Engineer: The target is a Cro/Cl family transcriptional regulator from Enterobacterales; the sequence shown may be one domain of it.
Target sequence: METLKRYMASLSPKQKRAFAESCGTTINYLRKVMSTGSVIGPEICVQIEIQSGGAVSRQSLNPENWQRIWPELKGTESTTENNEV
Starting minibinder sequence: NELREEIEELEDEMFNVLDELFFGPRPYRRAFEPYIEYYYEYPNDIRGNERFARFIRRQFRRYGPPSRRAYRLYRRLFRRLRRLRRRLRRLQ

The two are predicted to dock like this:
């Protein structure tokens, strides 16, 4: 949840509301889950990743259970790596 | 519209203040989670959120706030938001 908090902190208040709407949710829902650490539904997790341009990964939003929800992402996909170095 | 926009701007400030109050040194987090959930689920319930404010005041009077600056900002923002929300209700 720290990654989402940092990303949201980079946005203006108007941009935060627009971001939440683009994810199919409300700004108050995001405020609630960021404050309490509640589990975000998998559809909204995917949208947060997409709408943030990958700055907030779906794995970072559900670090305890993402492997069960997206077993296809186990390994090197969005949690990783930069082979270019 | 102007009133809703002002409320949204103050709610953004309130989020940062609530985050500082609850997620710094962590003695209060668990006691405050139900009230934080209520605040974001029912922001327009003035009476319910006044109970929240009284609980916070009692805890901080007894144990000291994690940040006196953040607590003063919380009180100011809460009063302003309460006033604006009352005004918004009168327009509906």
């Amino acid at each position: 949840m720290e990654t989402l908090k940092r990303y949201m902190a980079s946005l203006s208040p108007k941009q935060k509301r627009a971001f939440a709407e683009s994810c199919g949710t409300t700004i108050n829902y995001l405020r609630k889950v960021m404050s309490t650490g509640s589990v975000i539904g998998p559809e909204i997790c995917v949208q947060i990743e997409i709408q943030s341009g990958g700055a907030v990964s779906r794995q970072s939003l559900n670090p305890e259970n993402w492997q069960r929800i997206w077993p296809e992402l186990k390994g090197t996909e969005s949690t990783t790596e930069n082979n270019e170095v | 519209n102007e009133l809703r926009e002002e409320i949204e701007e103050l709610e953004d400030e309130m989020f940062n203040v609530l985050d500082e109050l609850f997620f710094g040194p962590r003695p209060y987090r668990r006691a405050f989670e139900p009230y934080i959930e209520y605040y974001y689920e029912y922001p327009n319930d003035i009476r319910g959120n006044e109970r929240f404010a009284r609980f916070i005041r009692r805890q901080f009077r007894r144990y000291g706030p994690p940040s006196r600056r953040a607590y003063r900002l919380y009180r100011r923002l809460f009063r302003r938001l309460r006033r604006l929300r009352r005004r918004l209700r009168r327009l509906q």

Analyst: Every structure and binding effect we discuss is computed from models; none has been measured.

Engineer: Round 1 makes two substitutions in the binder, E37→H on helix 2 and P43→Q in a loop. How should this variant be ranked against the starting design?

Analyst: Far below it, by prediction, so the starting design remains the running best. Binder E37 lies against target K32 and T36, while P43 only grazes target N28. The variant's predicted pose is too uncertain to read new contacts from. Losing a negative charge beside K32 may matter, but the two changes can't be separated.

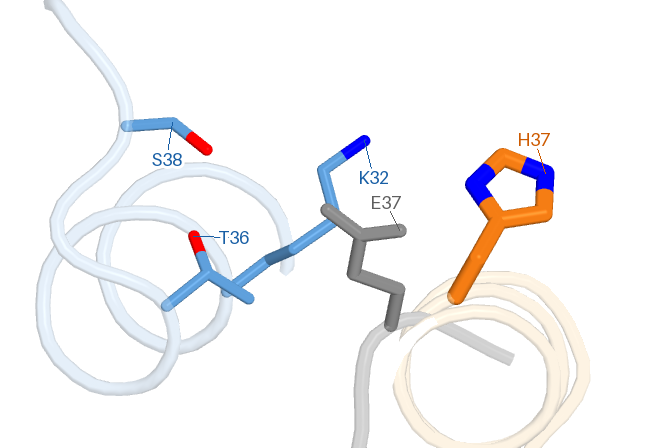
Close-up of E37→H near target residues K32, T36 and S38, with the old side chain in gray, the new one in orange and the target's residues in blue. Only one of the repeated predictions is pictured each time, with dashes for its possible hydrogen bonds; the discussion ignores those that don't recur across predictions.

Engineer: Round 2 returns to the starting design and combines D12→Q on helix 1 with P43→N in the loop. Does the pair enhance binding?

Analyst: No, it is predicted to reduce binding severely, and the running best stands. D12 packs against target K16 and forms a salt bridge with it. Glutamine is polar but uncharged, so it cannot keep that bridge, which is a likely reason for the drop. P43 again has only its slight touch on N28 to lose. The model gives no dependable placement for either new residue.

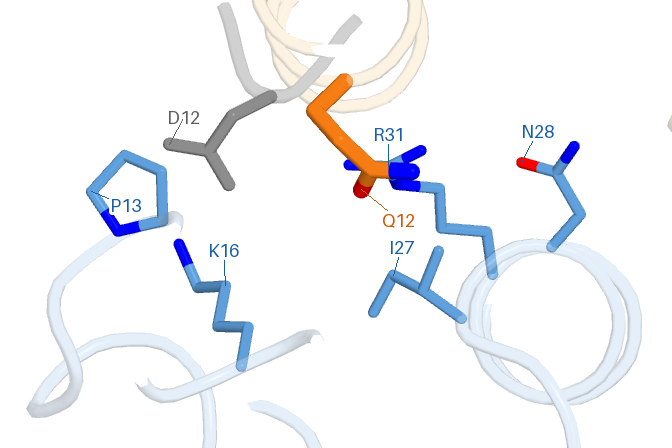
Close-up of D12→Q, laid onto the earlier design's pose, with target residues P13, K16, I27, N28 and R31.

Engineer: Round 3 has F15→H on helix 1 and E33→D on helix 2. Is predicted binding lower or higher?

Analyst: Much lower, so nothing is carried forward. F15 packs on target R31 and M34, and E33 makes only light contact with T36. Histidine is smaller and more polar than phenylalanine, which probably suits the M34 contact less well. That remains an inference, because the variant's pose is unreliable and E33 changed too.

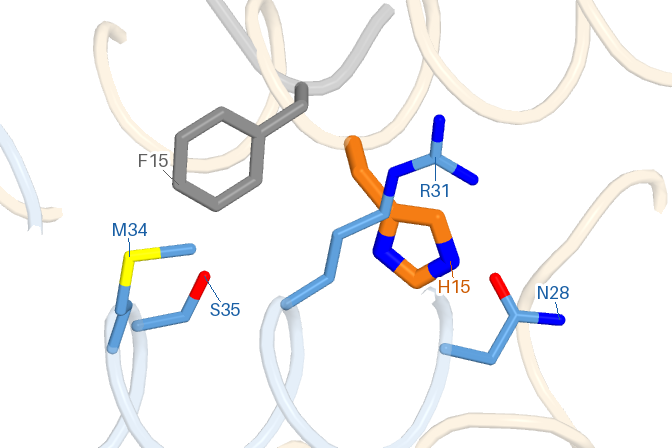
Close-up of F15→H, laid onto the earlier design's pose, with target residues N28, R31, M34 and S35.

Engineer: Round 4 replaces two aromatics with glutamine, F15→Q on helix 1 and Y40→Q on helix 2. Is that tolerated without loss of affinity?

Analyst: No, a large loss of affinity is predicted, and the running best is unchanged. F15 covers target R31 and M34; Y40 covers R31 and K32. Glutamine offers neither an aromatic ring nor as much surface, so both contacts probably weaken. With no trustworthy pose, the round cannot say which position matters more.

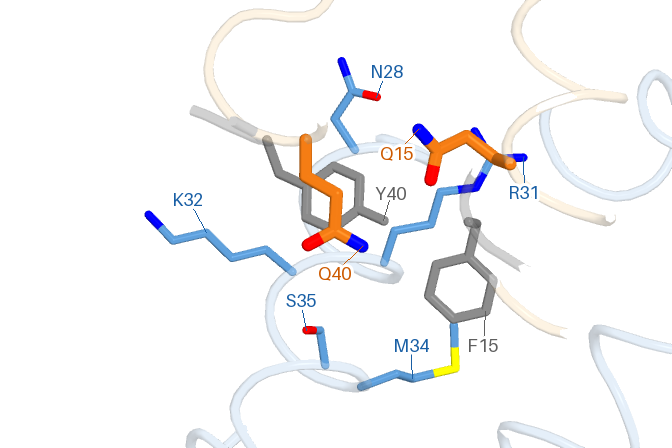
Close-up of F15→Q and Y40→Q with target residues N28, R31, K32, M34 and S35.

Engineer: Round 5 changes two loop residues, F23→R and Y42→N. Would they make this binder better or worse?

Analyst: Better, by prediction, so both substitutions are carried forward. The contacts don't explain why. F23 only brushes target K5 and S35, and R23 has no lasting contact with the target; position 42 has none before or after. One possibility is that polar residues simply suit exposed loops better than aromatics do.

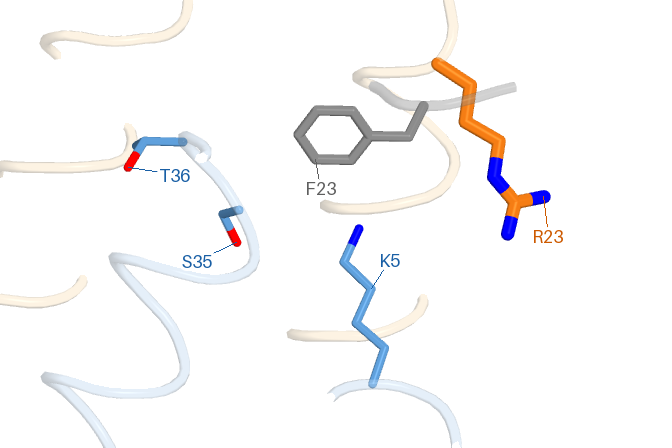
Close-up of F23→R with target residues K5, S35 and T36.

Engineer: On that new running best, round 6 makes E5→K and E11→L, both on helix 1. A better binder or a worse one?

Analyst: A much worse one, according to the predictions, so neither is kept. E5 forms a salt bridge with target K14, and E11 lightly touches R31. Lysine at position 5 would set positive against positive, a plausible cause of the loss. Leucine also removes a negative charge near R31, so the blame may be shared. The modelled pose is too weak to settle it.

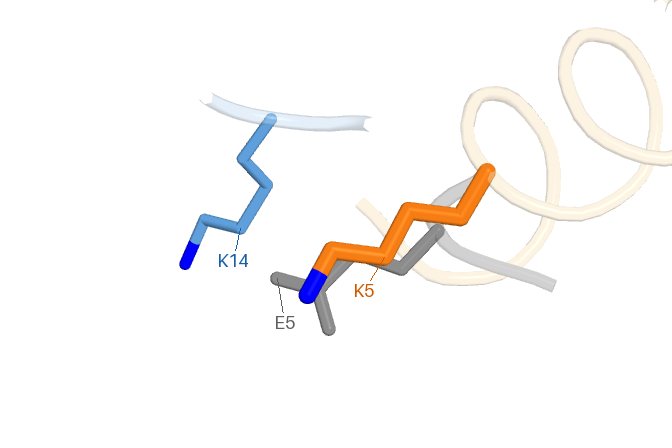
Close-up of E5→K, laid onto the earlier design's pose, with target residue K14.

Engineer: Round 7 puts E8→N on helix 1 together with I36→M on helix 2. Where does it rank against the running best?

Analyst: About level in predicted binding, so the running best is retained. E8 lightly touches target P13 and R31, whereas N8 packs on R17. M36 keeps a faint contact with S35 but loses the one with T36. Elsewhere, E11 gains a salt bridge with R31 as E5 loses its bridge to K14. That exchange of charge pairs may be why the balance barely moves.

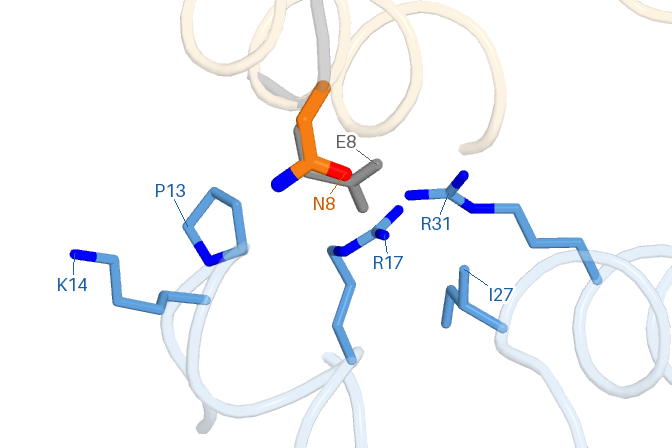
Close-up of E8→N with target residues P13, K14, R17, I27 and R31.

Engineer: Round 8 swaps two helix 1 acids for hydrophobic residues, E8→L and D12→F. Does that enhance binding?

Analyst: No, binding is predicted to fall sharply, and the running best holds. D12 packs on target P13 and K16 and is salt-bridged to K16; E8 has only light contacts with P13 and R31. Neither leucine nor phenylalanine can pair with a lysine's charge, so losing the D12 bridge is a reasonable suspect. The new contacts cannot be read with confidence.

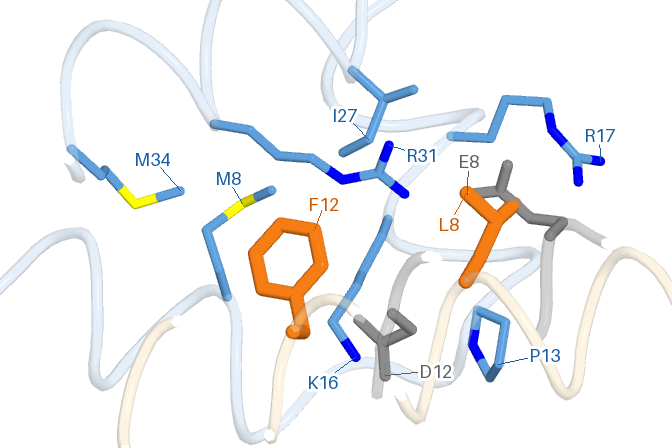
Close-up of E8→L and D12→F with target residues M8, P13, K16, R17, I27, R31 and M34.

Engineer: Round 9 uses glutamine twice on helix 1, E5→Q and F15→Q. Is predicted binding higher or lower?

Analyst: Far lower, so the running best stays. E5 is salt-bridged to target K14, and F15 packs on R31 and M34. Glutamine removes the charge at one site and the aromatic ring at the other. F15→Q has now appeared in two poorly ranked pairs, but with a different partner each time, so its own share is still unproven. Again, no reliable pose emerges.

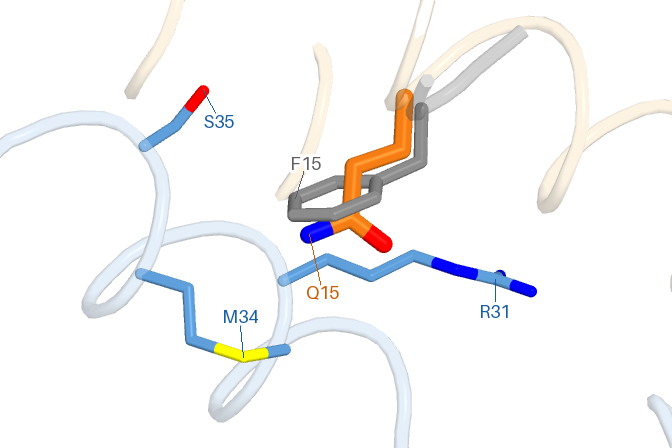
Close-up of F15→Q with target residues R31, M34 and S35.

Engineer: Round 10 alters two hydrophobic residues on helix 2, F32→L and I36→M. Is the pair tolerated?

Analyst: Yes, and predicted affinity even improves, so both become part of the running best. Position 32 has no steady contact with the target in either form. I36 only skims target S35 and T36, while M36 packs on both. E8 now packs on P13, Y40 reaches S35, and E11 forms a salt bridge with R31. Methionine's longer, flexible side chain may help at 36, though round 7 shows that I36→M doesn't bring a gain in every combination.

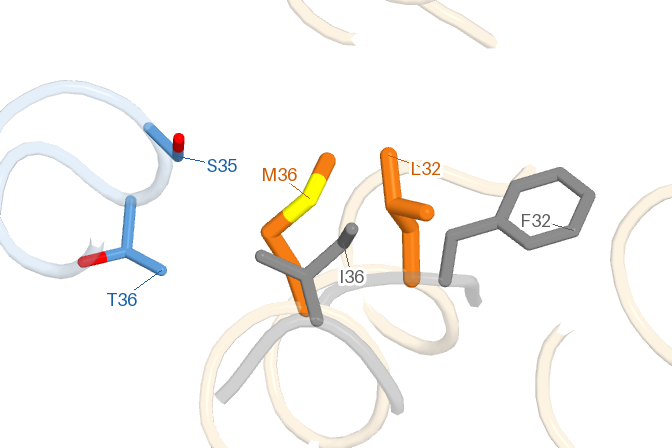
Close-up of F32→L and I36→M with target residues S35 and T36.

Engineer: Round 11 builds on that with E33→N on helix 2 and Q59→L on helix 3. Better or worse?

Analyst: Better, the models predict, and both are carried forward. E33 merely touches target T36; N33 packs on it. Uncharged asparagine may sit more easily beside threonine. Position 59 doesn't contact the target before or after, so any contribution from L59 would have to be indirect. M36 loses its packing on S35 and T36, so the gain doesn't come from simply adding contacts.

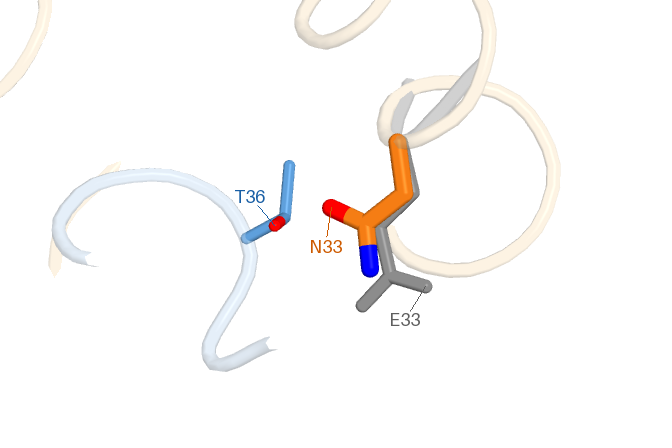
Close-up of E33→N with target residue T36.

Engineer: Round 12 tests D12→S on helix 1 with Y40→Q on helix 2. Does this give a better or a worse binder?

Analyst: A much worse one, by prediction, and the running best is kept. D12 now packs on target P13 and K16 and is salt-bridged to both K16 and R31. Y40 packs on R31, K32 and S35. Serine has no charge and glutamine no ring, so both sites probably lose something important. The variant's own contacts are too uncertain to describe.

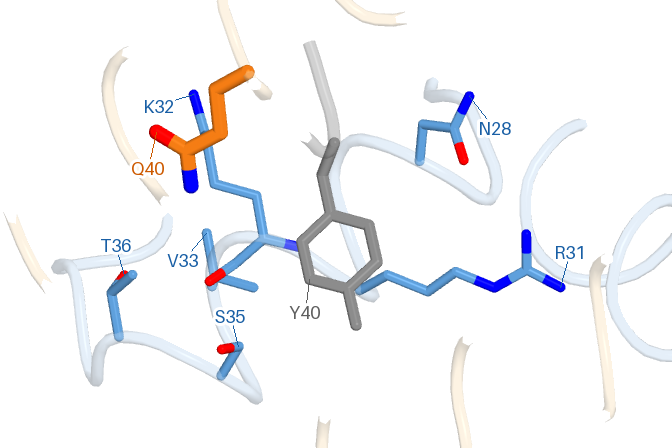
Close-up of Y40→Q, laid onto the earlier design's pose, with target residues N28, R31, K32, V33, S35 and T36.

Engineer: Round 13 enlarges one side chain and removes another: E9→W on helix 1, Y40→G on helix 2. Its rank against the running best?

Analyst: Far below in predicted binding, so neither is adopted. E9 barely contacts target P13, while Y40 packs on R31, K32 and S35. Glycine has no side chain to cover those residues, which makes Y40→G the likelier problem. W9 could still contribute, and the pose is not firm enough to tell.

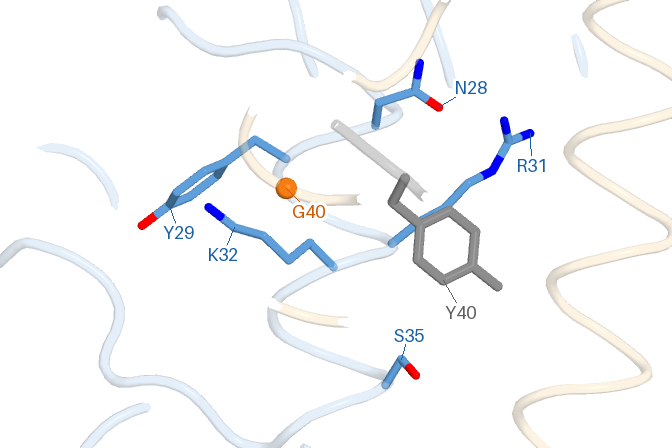
Close-up of Y40→G, laid onto the earlier design's pose, with target residues N28, Y29, R31, K32 and S35.

Engineer: Round 14 introduces two aromatics, E41→Y on helix 2 and L77→F on helix 4. Does binding improve?

Analyst: No, a large reduction is predicted, and the running best remains. E41 packs on target K32 and forms a salt bridge with it. Tyrosine could still cover the lysine but would not balance its charge, a probable reason for the loss. L77 has no steady target contact, though a larger ring there might disturb the binder itself. The model cannot place the variant securely.

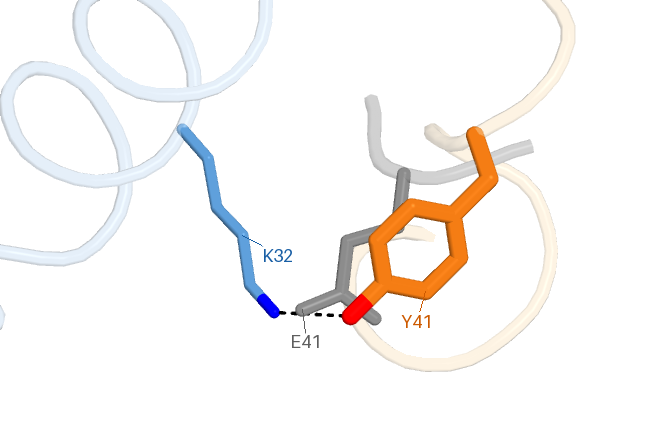
Close-up of E41→Y with target residue K32.

Engineer: Round 15 joins E11→Y on helix 1 to N33→L on helix 2. Higher or lower?

Analyst: Much lower predicted binding, so the running best is unchanged. This time the contacts can be compared. E11's salt bridge with target R31 is gone, and Y11 only grazes that arginine. L33 still packs on T36, as N33 did. Y40 gains a hydrogen bond to S35, but D19 no longer packs on K5, nor E41 on K32. The lost charge pair at R31 is a likely contributor, though L33 isn't cleared.

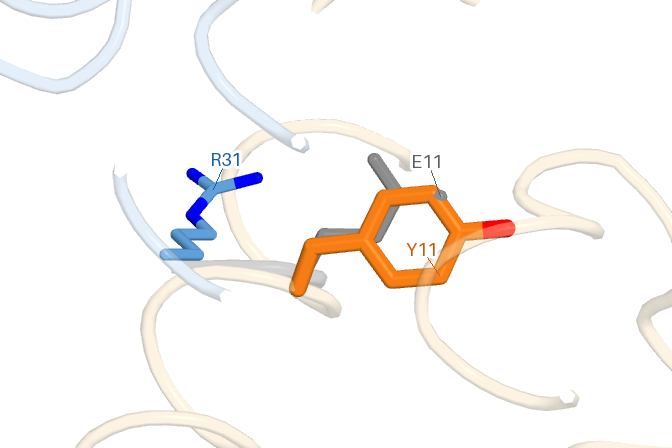
Close-up of E11→Y with target residue R31.

Engineer: Round 16 changes neighbors on helix 1, E8→D and E9→W. Is that tolerated?

Analyst: Yes, with predicted affinity essentially unchanged, so the running best stays. E8 packs on target P13 and R17 and is salt-bridged to R17. D8 keeps the bridge but not the packing, while W9 packs on P13, which E9 barely touches. The shorter acid's lost contact may be offset by the tryptophan. W9 is evidently compatible with binding in this pairing, which adds to the suspicion about Y40→G in round 13.

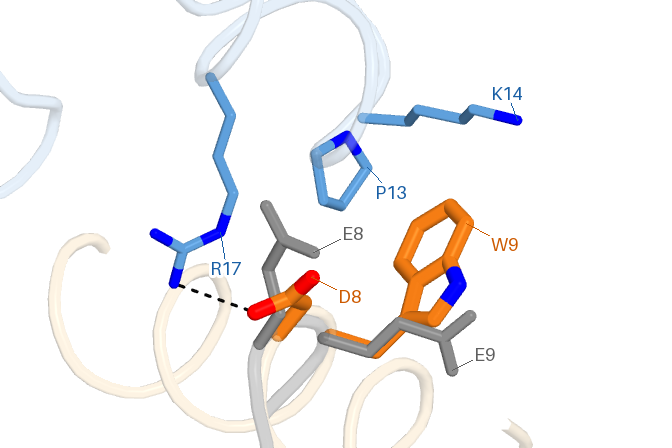
Close-up of E8→D and E9→W with target residues P13, K14 and R17.

Engineer: Round 17 combines D12→S on helix 1 with E37→K on helix 2. Would it make the binder better or worse?

Analyst: Much worse, by prediction, and it is not carried forward. D12 packs on target P13 and K16, with salt bridges to K16 and R31; E37 packs on K32. Serine drops the negative charge, and lysine places a positive one near K32, so both changes plausibly hurt. No confident placement is available to divide the effect.

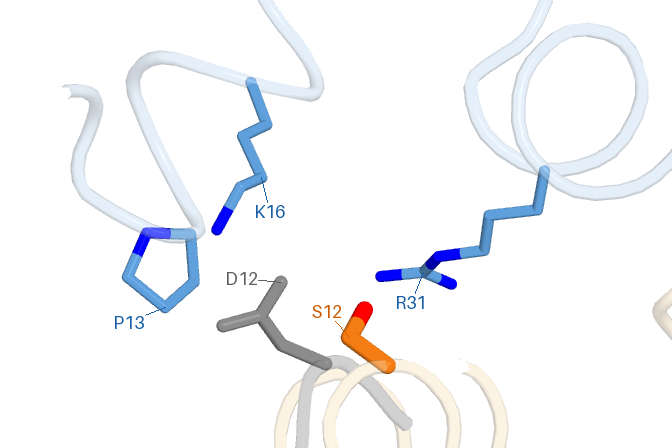
Close-up of D12→S, laid onto the earlier design's pose, with target residues P13, K16 and R31.

Engineer: That was the last round. Which design finishes as the overall best?

Analyst: The one from round 11, carrying F23→R, Y42→N, F32→L, I36→M, E33→N and Q59→L. It is predicted to bind far better than the starting design.
Final binder sequence: NELREEIEELEDEMFNVLDELFRGPRPYRRALNPYMEYYYENPNDIRGNERFARFIRRLFRRYGPPSRRAYRLYRRLFRRLRRLRRRLRRLQ

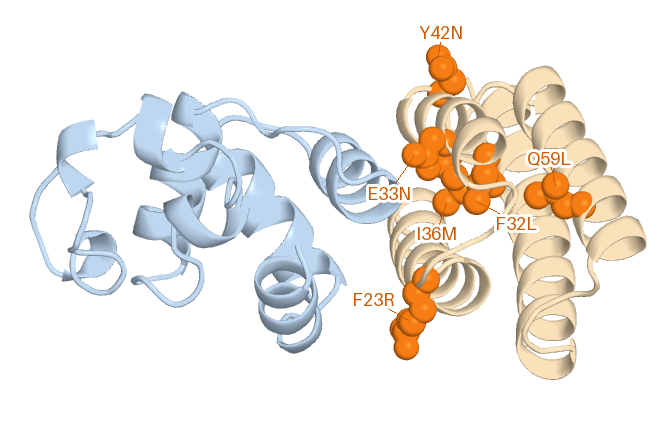
The whole final complex, with the target in pale blue, the binder in pale orange and the side chains that differ from the start as orange spheres.

Engineer: What does this target want from a binder?

Analyst: The predictions favor acids facing its lysines and arginines. On helix 1, D12 pairs with K16 and R31, E11 with R31, E8 with R17 and D19 with K5. On helix 2, E41 pairs with K32 and E37 packs on it. Every replacement tried at D12, E37 and E41 ranked far worse, though always alongside another change. Position 8 is more forgiving: asparagine and aspartate each held level in their pairs. E5 is less clear, since its bridge to K14 can vanish without a predicted penalty.

The site also favors aromatics at F15, over R31 and M34, and at Y40, over R31, K32 and S35. Avoid small or purely polar replacements there. N33 suits T36, while the leucine and aspartate variants at 33 came in poorly ranked pairs. Be wary of changing P43, too: both attempts fell far behind, with the cause unresolved. Finally, several substitutions in the improved designs barely touch the target or miss it altogether, so positions away from the interface deserve testing as well.